# Side-chain changes in a minibinder against bacterial TsaB

Target, tRNA threonylcarbamoyltransferase complex dimerization subunit TsaB: MRSCVTYHLPSMLTLGVDTSESLGGVALYDEGRLAETRMMDTPLAHAERLFPLIETILETCAVDKSQVELVSINQGPGSFTGLRIGLAAMKGFCQSLDVPLIGVDGTAVYRQLVEEHQRVCVVLISRRDLYYVRWFGGSRPKGPTVVMREAELVDRLSHEERELCLVGSGAPRLGDQLRPWQHIRIAPEACNQPSPLAIAQWGSKNYVADQLYSVEPLYVEPLLIGGKAA

Starting binder, 85 residues: MSLDDFVELLIQFFFYFRFFGGDTKQLLEVLKNLEEELESLLEEPDDDDDDDDDDEDRDEYIKLAKELLKYMAKYLKKKEKKEKD

Predicted structure:
């Protein structure tokens, strides 16, 4: 028996990037060999902080930039400015090093941080009193990501009759208003923060083709409705 | 070109050259041109948006563009020195 089995395994050294929320970060992942994360210690400010973060994780892991085989980036929903910064940066990175780039739907990643058998509502802060919201049964979404006002969302959740777990940056924010509802629970705090490692893992497992020239921020209302309602 | 589009291109351009290893002296000249383009964009009237919410977003983009250009200039000059040593 030869070790030719490795030719069929999708083991790619992957740089995961998440700039969708205020606490962003990067990760280096290679299944069975490497799983390292670097998070910003302050809210995401500017692209200049992303440079040293990437350099630091590569240096710490003793990885040369040319060894990166895939970049997996959270394409949204999330901070419009943060998504554009991260995506533009990684397009430049991937172009310069001839590395494929794949976008990852952040709602799917947050869903994976909660046990598969649970019904989940991913709730991400947008701006003002708006949230990006997506419902999941098992691992599959029950519909598209939508934008809801806080009052709308709380009202909709108040009519929920089955067990439901809330996860995402907006989930703790709603927790005080929903605390009396015994069938709704908030995921542990660790699950409600960005996970660049989860982004990298998802990308490495789900990679099909380079998206460098096609990947764009996920615009919930313009992209989901704009293709139909512009 | 909108300010948003300019900032996106600026970021992509700098990341490309940061990892490509090209001629840093030429990149510094390009950076000066980008700084001039930003100033030109700031002198143009807004796209007929009088919404105060858009003013906060525009100010954020202006700040981002200025900080990024400053960082790039500093980085490229530091890289230029290393290439001479």
């Amino acid at each position: 028996m030869r070790s030719c089995v490795t030719y069929h395994l999708p083991s790619m050294l992957t740089l995961g990037v998440d700039t969708s929320e205020s606490l962003g970060g990067v990760a280096l992942y290679d299944e069975g060999r490497l799983a390292e994360t670097r998070m910003m210690d302050t809210p995401l400010a500017h692209a200049e902080r992303l440079f040293p973060l990437i350099e630091t994780i590569l240096e710490t892991c003793a990885v040369d930039k040319s060894q990166v085989e895939l970049v997996s980036i959270n394409q949204g929903p999330g901070s419009f400015t943060g998504l554009r910064i991260g995506l533009a940066a990684m397009k430049g990175f991937c172009q310069s090093l001839d590395v494929p780039l794949i976008g990852v739907d952040g709602t799917a990643v947050y869903r994976q941080l909660v046990e598969e058998h649970q019904r989940v509502c991913v709730v991400l802060i947008s701006r003002r009193d708006l949230y990006y919201v997506r419902w999941f049964g098992g691992s599959r979404p029950k519909g598209p990501t939508v934008v809801m006002r806080e009052a709308e969302l709380v009202d909709r959740l108040s009519h929920e009759e089955r067990e439901l777990c809330l996860v995402g940056s907006g989930a703790p924010r709603l927790g005080d208003q929903l605390r009396p509802w015994q069938h709704i629970r908030i995921a542990p705090e660790a699950c409600n923060q960005p996970s660049p490692l989860a982004i990298a893992q998802w990308g490495s497992k789900n990679y099909v083709a380079d998206q460098l020239y096609s990947v764009e921020p996920l615009y919930v209302e313009p992209l989901l409705i704009g293709g139909k309602a512009a | 070109m909108s300010l948003d589009d300019f900032v996106e291109l600026l970021i992509q351009f700098f990341f490309y050259f940061r990892f490509f290893g090209g001629d840093t002296k030429q990149l510094l000249e390009v950076l000066k041109n980008l700084e001039e383009e930003l100033e030109s964009l700031l002198e143009e009237p807004d796209d007929d948006d009088d919404d105060d919410d858009d003013d906060e977003d525009r100010d954020e983009y202006i700040k981002l563009a200025k900080e990024l250009l400053k960082y790039m200039a500093k980085y490229l000059k530091k890289k230029e020195k290393k290439e001479k040593d």

The target site is largely helical, with a nonpolar patch (A47, L50, F51, I85, A88, A89, F93) bordered by polar side chains (E48, E55, R84, Q95, S96). The binder meets it with helices 1 and 3.

All structures and effects on binding are computed, not measured. Each variant is built on and compared with the baseline, the best design so far, initially the starting binder.

## L64E

L64E leaves computed binding about the same. In helix 3, the binder's leucine lies against target H46 and I85. Glutamate keeps the I85 contact and hydrogen-bonds to the backbone of target A45 and H46, but binder Y61 and Y71 lose their contacts with target R84 and E48. These gains and losses may cancel.

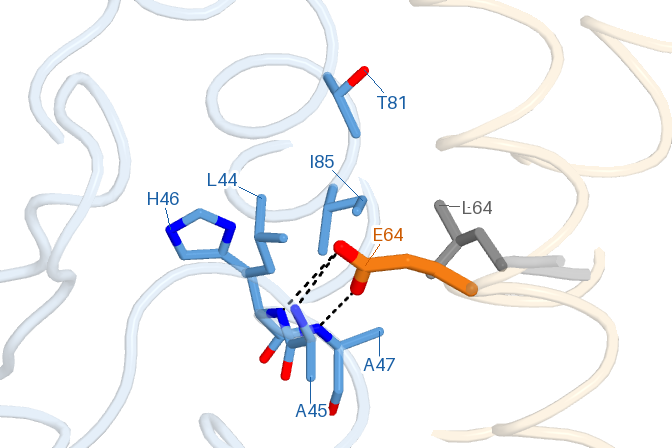
L64E near target A45, H46 and I85, with the old side chain gray, the new one orange and target residues blue. In every panel, a dashed line is a polar contact in that particular model; some don't hold up in repeat predictions, and the text doesn't count them.

## D5I

The calculation is indifferent to D5I. The aspartate, in binder helix 1, only grazes target R84, and isoleucine finds no lasting partner, so little seems to be at stake.

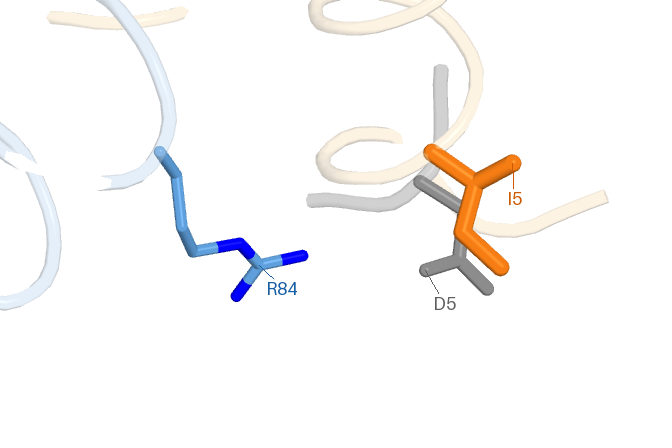
D5I beside target R84.

## E8N

E8N is predicted to weaken binding. In helix 1, binder E8 forms a salt bridge with target R84, which the shorter, neutral asparagine cannot reproduce. That loss is the likely cause, although the variant's placement on the target is too uncertain to describe.

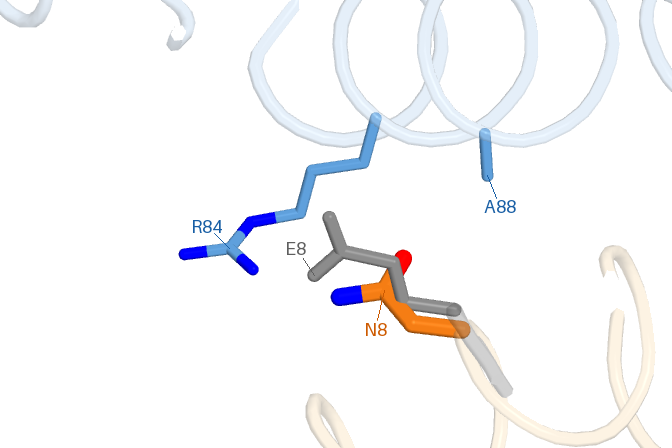
E8N with target R84 and A88.

## Q12N/E60K

With Q12N/E60K, computed binding goes down. Binder Q12, in helix 1, rests against target A88 and K91 and hydrogen-bonds to Q95, whereas binder E60, in helix 3, merely brushes target T81. Asparagine may be too short to reach Q95, but no reliable complex emerges, and the charge reversal at position 60 could also contribute.

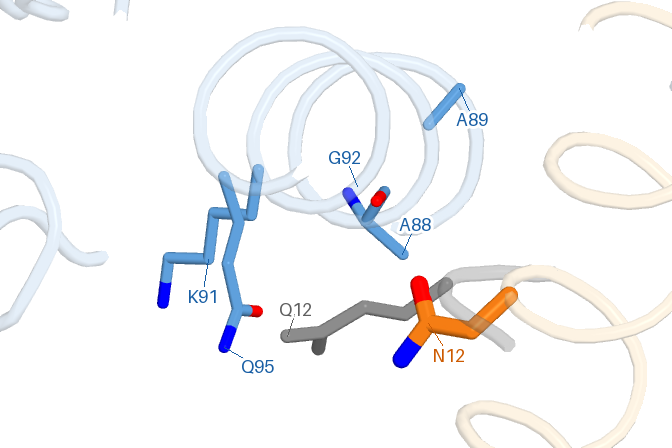
Q12N with target A88, K91 and Q95.

## D53G

D53G has no clear effect on predicted binding. The binder's aspartate, in helix 3, makes only a marginal contact with target R128, and glycine makes no steady one, consistent with a peripheral position.

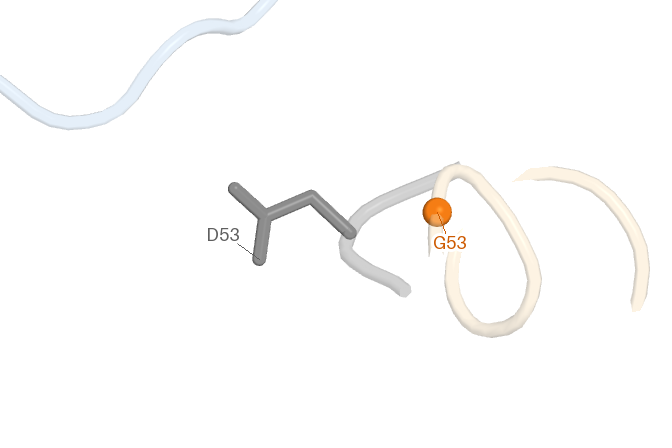
D53G, with the old binder laid onto the new pose and no target residue close enough to draw.

## Y16F

Computed binding holds level with Y16F. Both rings lie against target G92, Q95 and S96, and the variant adds a backbone hydrogen bond to S96. The tyrosine hydroxyl appears dispensable at this helix 1 position.

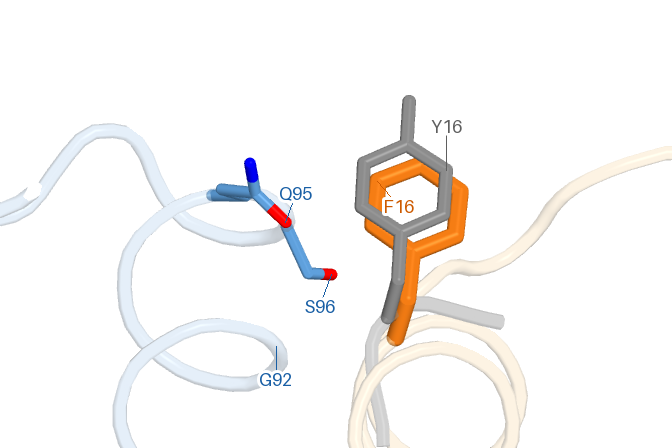
Y16F against target G92, Q95 and S96.

## Q12D/R18D

Q12D/R18D is strongly disfavored by the calculation, which cannot place the binder reliably. The pair removes the glutamine that bonds to target Q95 and a helix 1 arginine that touches target F51 and forms a salt bridge with E55. Aspartate at position 12 may fall short of Q95, and at position 18 it may repel E55; their effects cannot be separated.

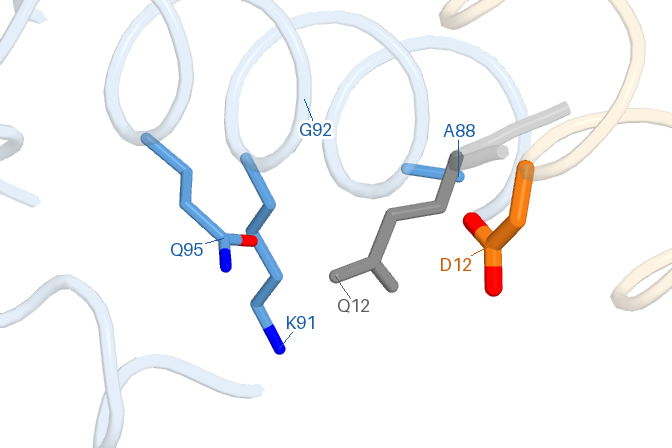
Q12D with target A88, K91 and Q95.

## F19Y

F19Y is neutral in the calculation. In helix 1, the binder's phenylalanine contacts target F93. Tyrosine also reaches target F51, K65 and L97 and hydrogen-bonds to E55, yet these added contacts bring no clear predicted benefit.

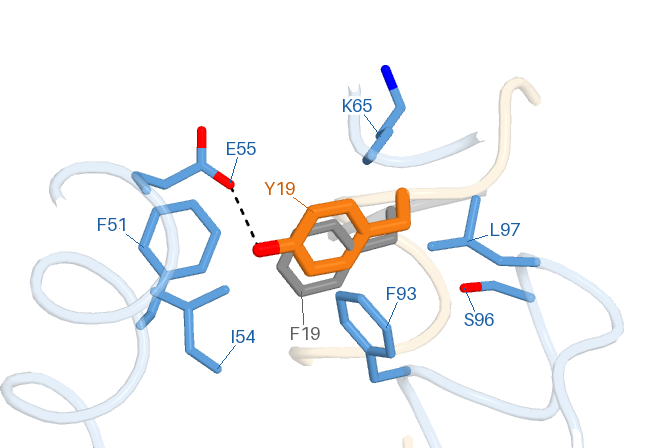
F19Y among target F51, E55, K65, F93 and L97.

## Q12M/F19D

Q12M/F19D is predicted to weaken binding greatly, and its bound geometry is unresolved. Methionine lacks the amide that bonds to target Q95, while aspartate puts a charge where a ring met target F93. Either could be costly. The starting binder remains the baseline.

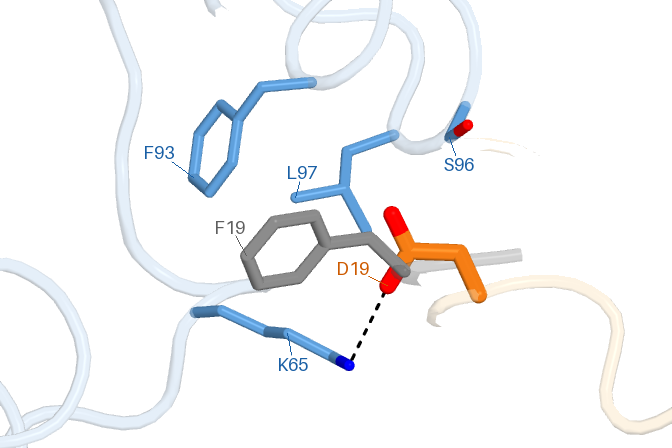
F19D near target K65, F93 and L97.

## R18K/L28A

Computed binding goes up with R18K/L28A, and both changes are carried forward. The binder's lysine keeps the contact with target F51 but loses the salt bridge to E55, and binder F14 gains a contact with target E48. Position 28, in helix 2, has no persistent target contact before or after. The salt bridge thus seems unnecessary, but neither change can be credited alone.

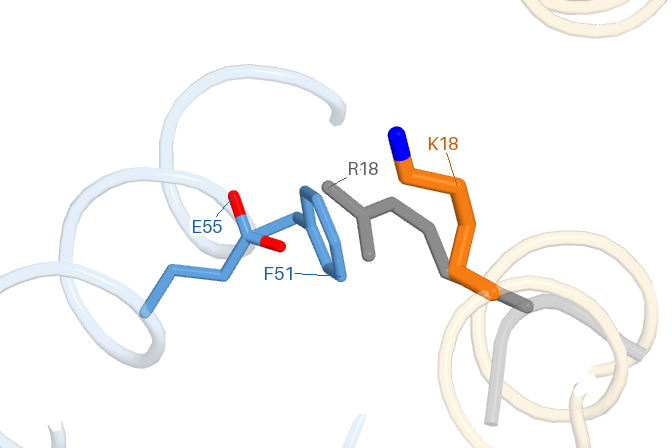
R18K beside target F51 and E55.

## F20K

F20K is predicted to strengthen binding and joins the baseline. The phenylalanine in binder helix 1 scarcely reaches target S96, whereas lysine settles against it. A flexible chain with a charged tip may suit this polar edge better than a hydrophobic ring.

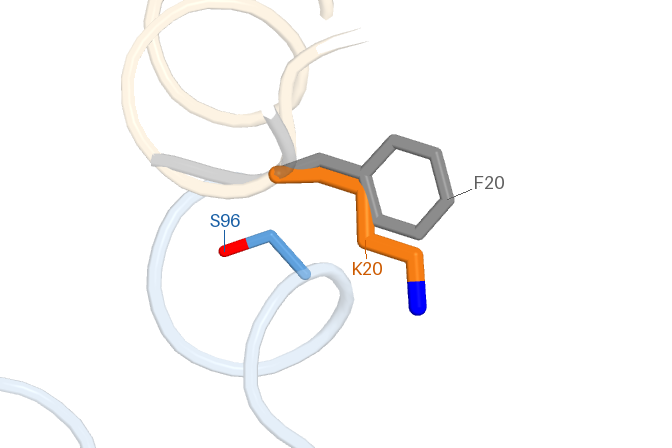
F20K beside target S96.

## D54E

D54E makes no appreciable difference to computed binding and is not kept. Neither acid holds a target contact from this position in binder helix 3, and the charge is unchanged.

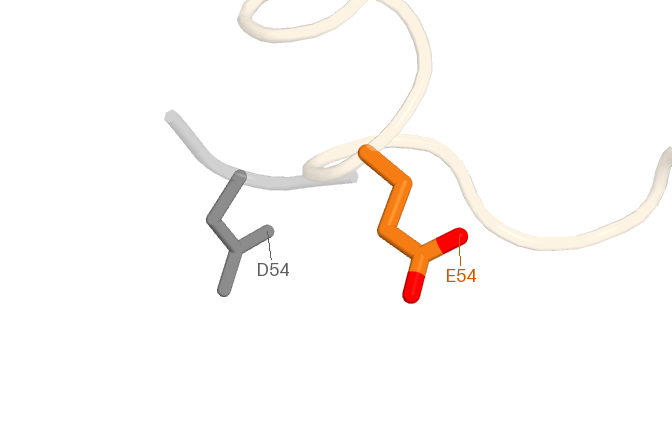
D54E, with the old binder laid onto the new pose and no target residue near enough to show.

## K18A

The calculation favors K18A, which enters the baseline. Alanine still touches target F51, and binder Y71 and Y75 now reach that ring too. Binder D4 gains a contact with target R84, while binder L64 loses one with A47. The smaller side chain plausibly makes room for helix 3 around F51.

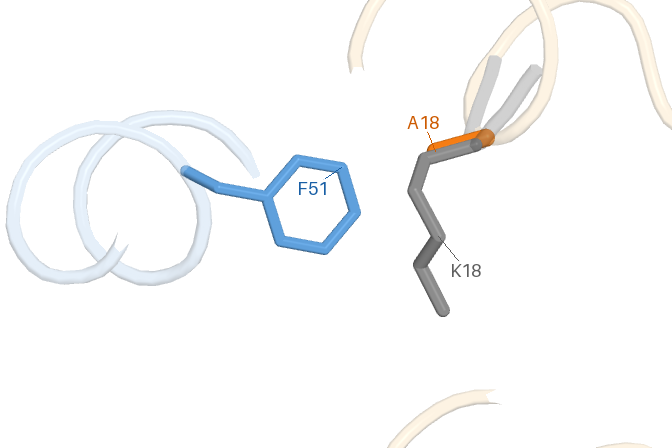
K18A against target F51.

## D4M

With D4M, computed binding goes up, and the change is retained. Methionine, early in helix 1, gives up the aspartate's salt bridge to target R84 but still lies along that side chain, perhaps suiting its aliphatic stem. The contact with target A47 also passes from binder I11 to L64.

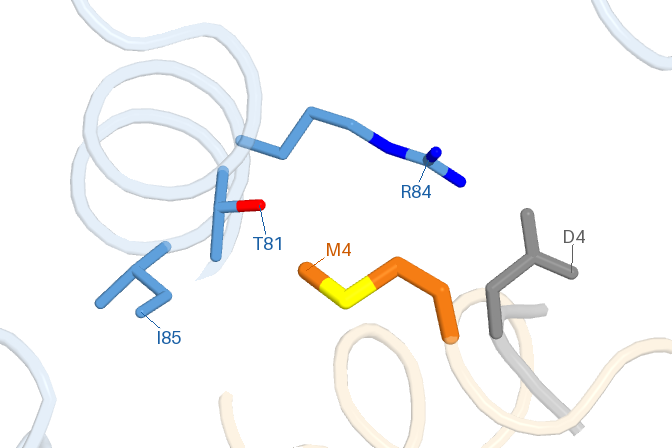
D4M near target T81, R84 and I85.

## F19Y/L64M/L68F/Y71F

F19Y/L64M/L68F/Y71F is favored by the calculation and becomes the baseline. Binder Y19 keeps contacts with target F51, K65, F93 and L97 and hydrogen-bonds to E55, while losing the I54 contact and a backbone hydrogen bond to K65. In helix 3, M64 meets target I85 instead of A47, F68 takes over the leucine's contacts with target A47 and E48, and F71 adds target P52 to E48 and F51.

Better nonpolar coverage may explain the gain, but no single change is isolated. F19Y alone was neutral on an earlier baseline.

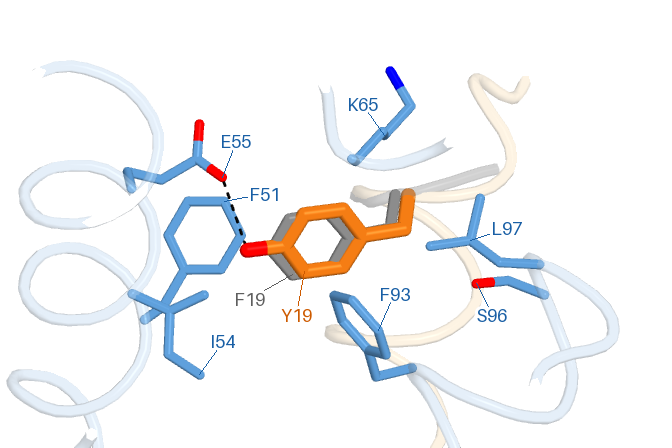
F19Y among target F51, I54, E55, K65, F93 and L97.

## Final design

The best design carries D4M/K20 in place of the starting D4 and F20, together with A18, Y19, A28, M64, F68 and F71. It is predicted to bind far more strongly than the starting binder, and its interface is modelled with confidence.

Final binder: MSLMDFVELLIQFFFYFAYKGGDTKQLAEVLKNLEEELESLLEEPDDDDDDDDDDEDRDEYIKMAKEFLKFMAKYLKKKEKKEKD

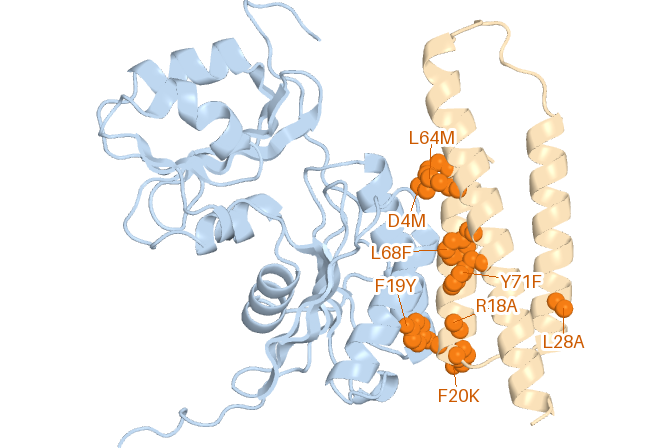
The final complex, with the target pale blue, the binder pale orange and side chains that differ from the start as orange spheres.

## What the predictions favor

The modelled interface centers on helix 1. Binder I11 and F15, never varied, cover the nonpolar patch from target L50 and F51 to I85, A88 and A89. Aromatic rings suit binder positions 16 and 19, with or without a hydroxyl. Around target F51, the predictions favor alanine at binder position 18, with the rings of F14, Y19, F71 and Y75 alongside. Hydrophobic residues at binder positions 64, 68 and 71 are favored as a set, together with Y19.

At the edges, the calculation prefers glutamate at binder position 8 and methionine at 4, both against target R84, and lysine at 20 beside target S96. Binder Q12 is best kept for its bond to target Q95, since every variant replacing it is disfavored, though always alongside a second change.

The predictions argue against asparagine at binder position 8 and, less conclusively, aspartate at 12, 18 or 19. Salt bridges need individual judgment: the one from E8 appears important, while those from positions 4 and 18 are lost in variants with stronger computed binding.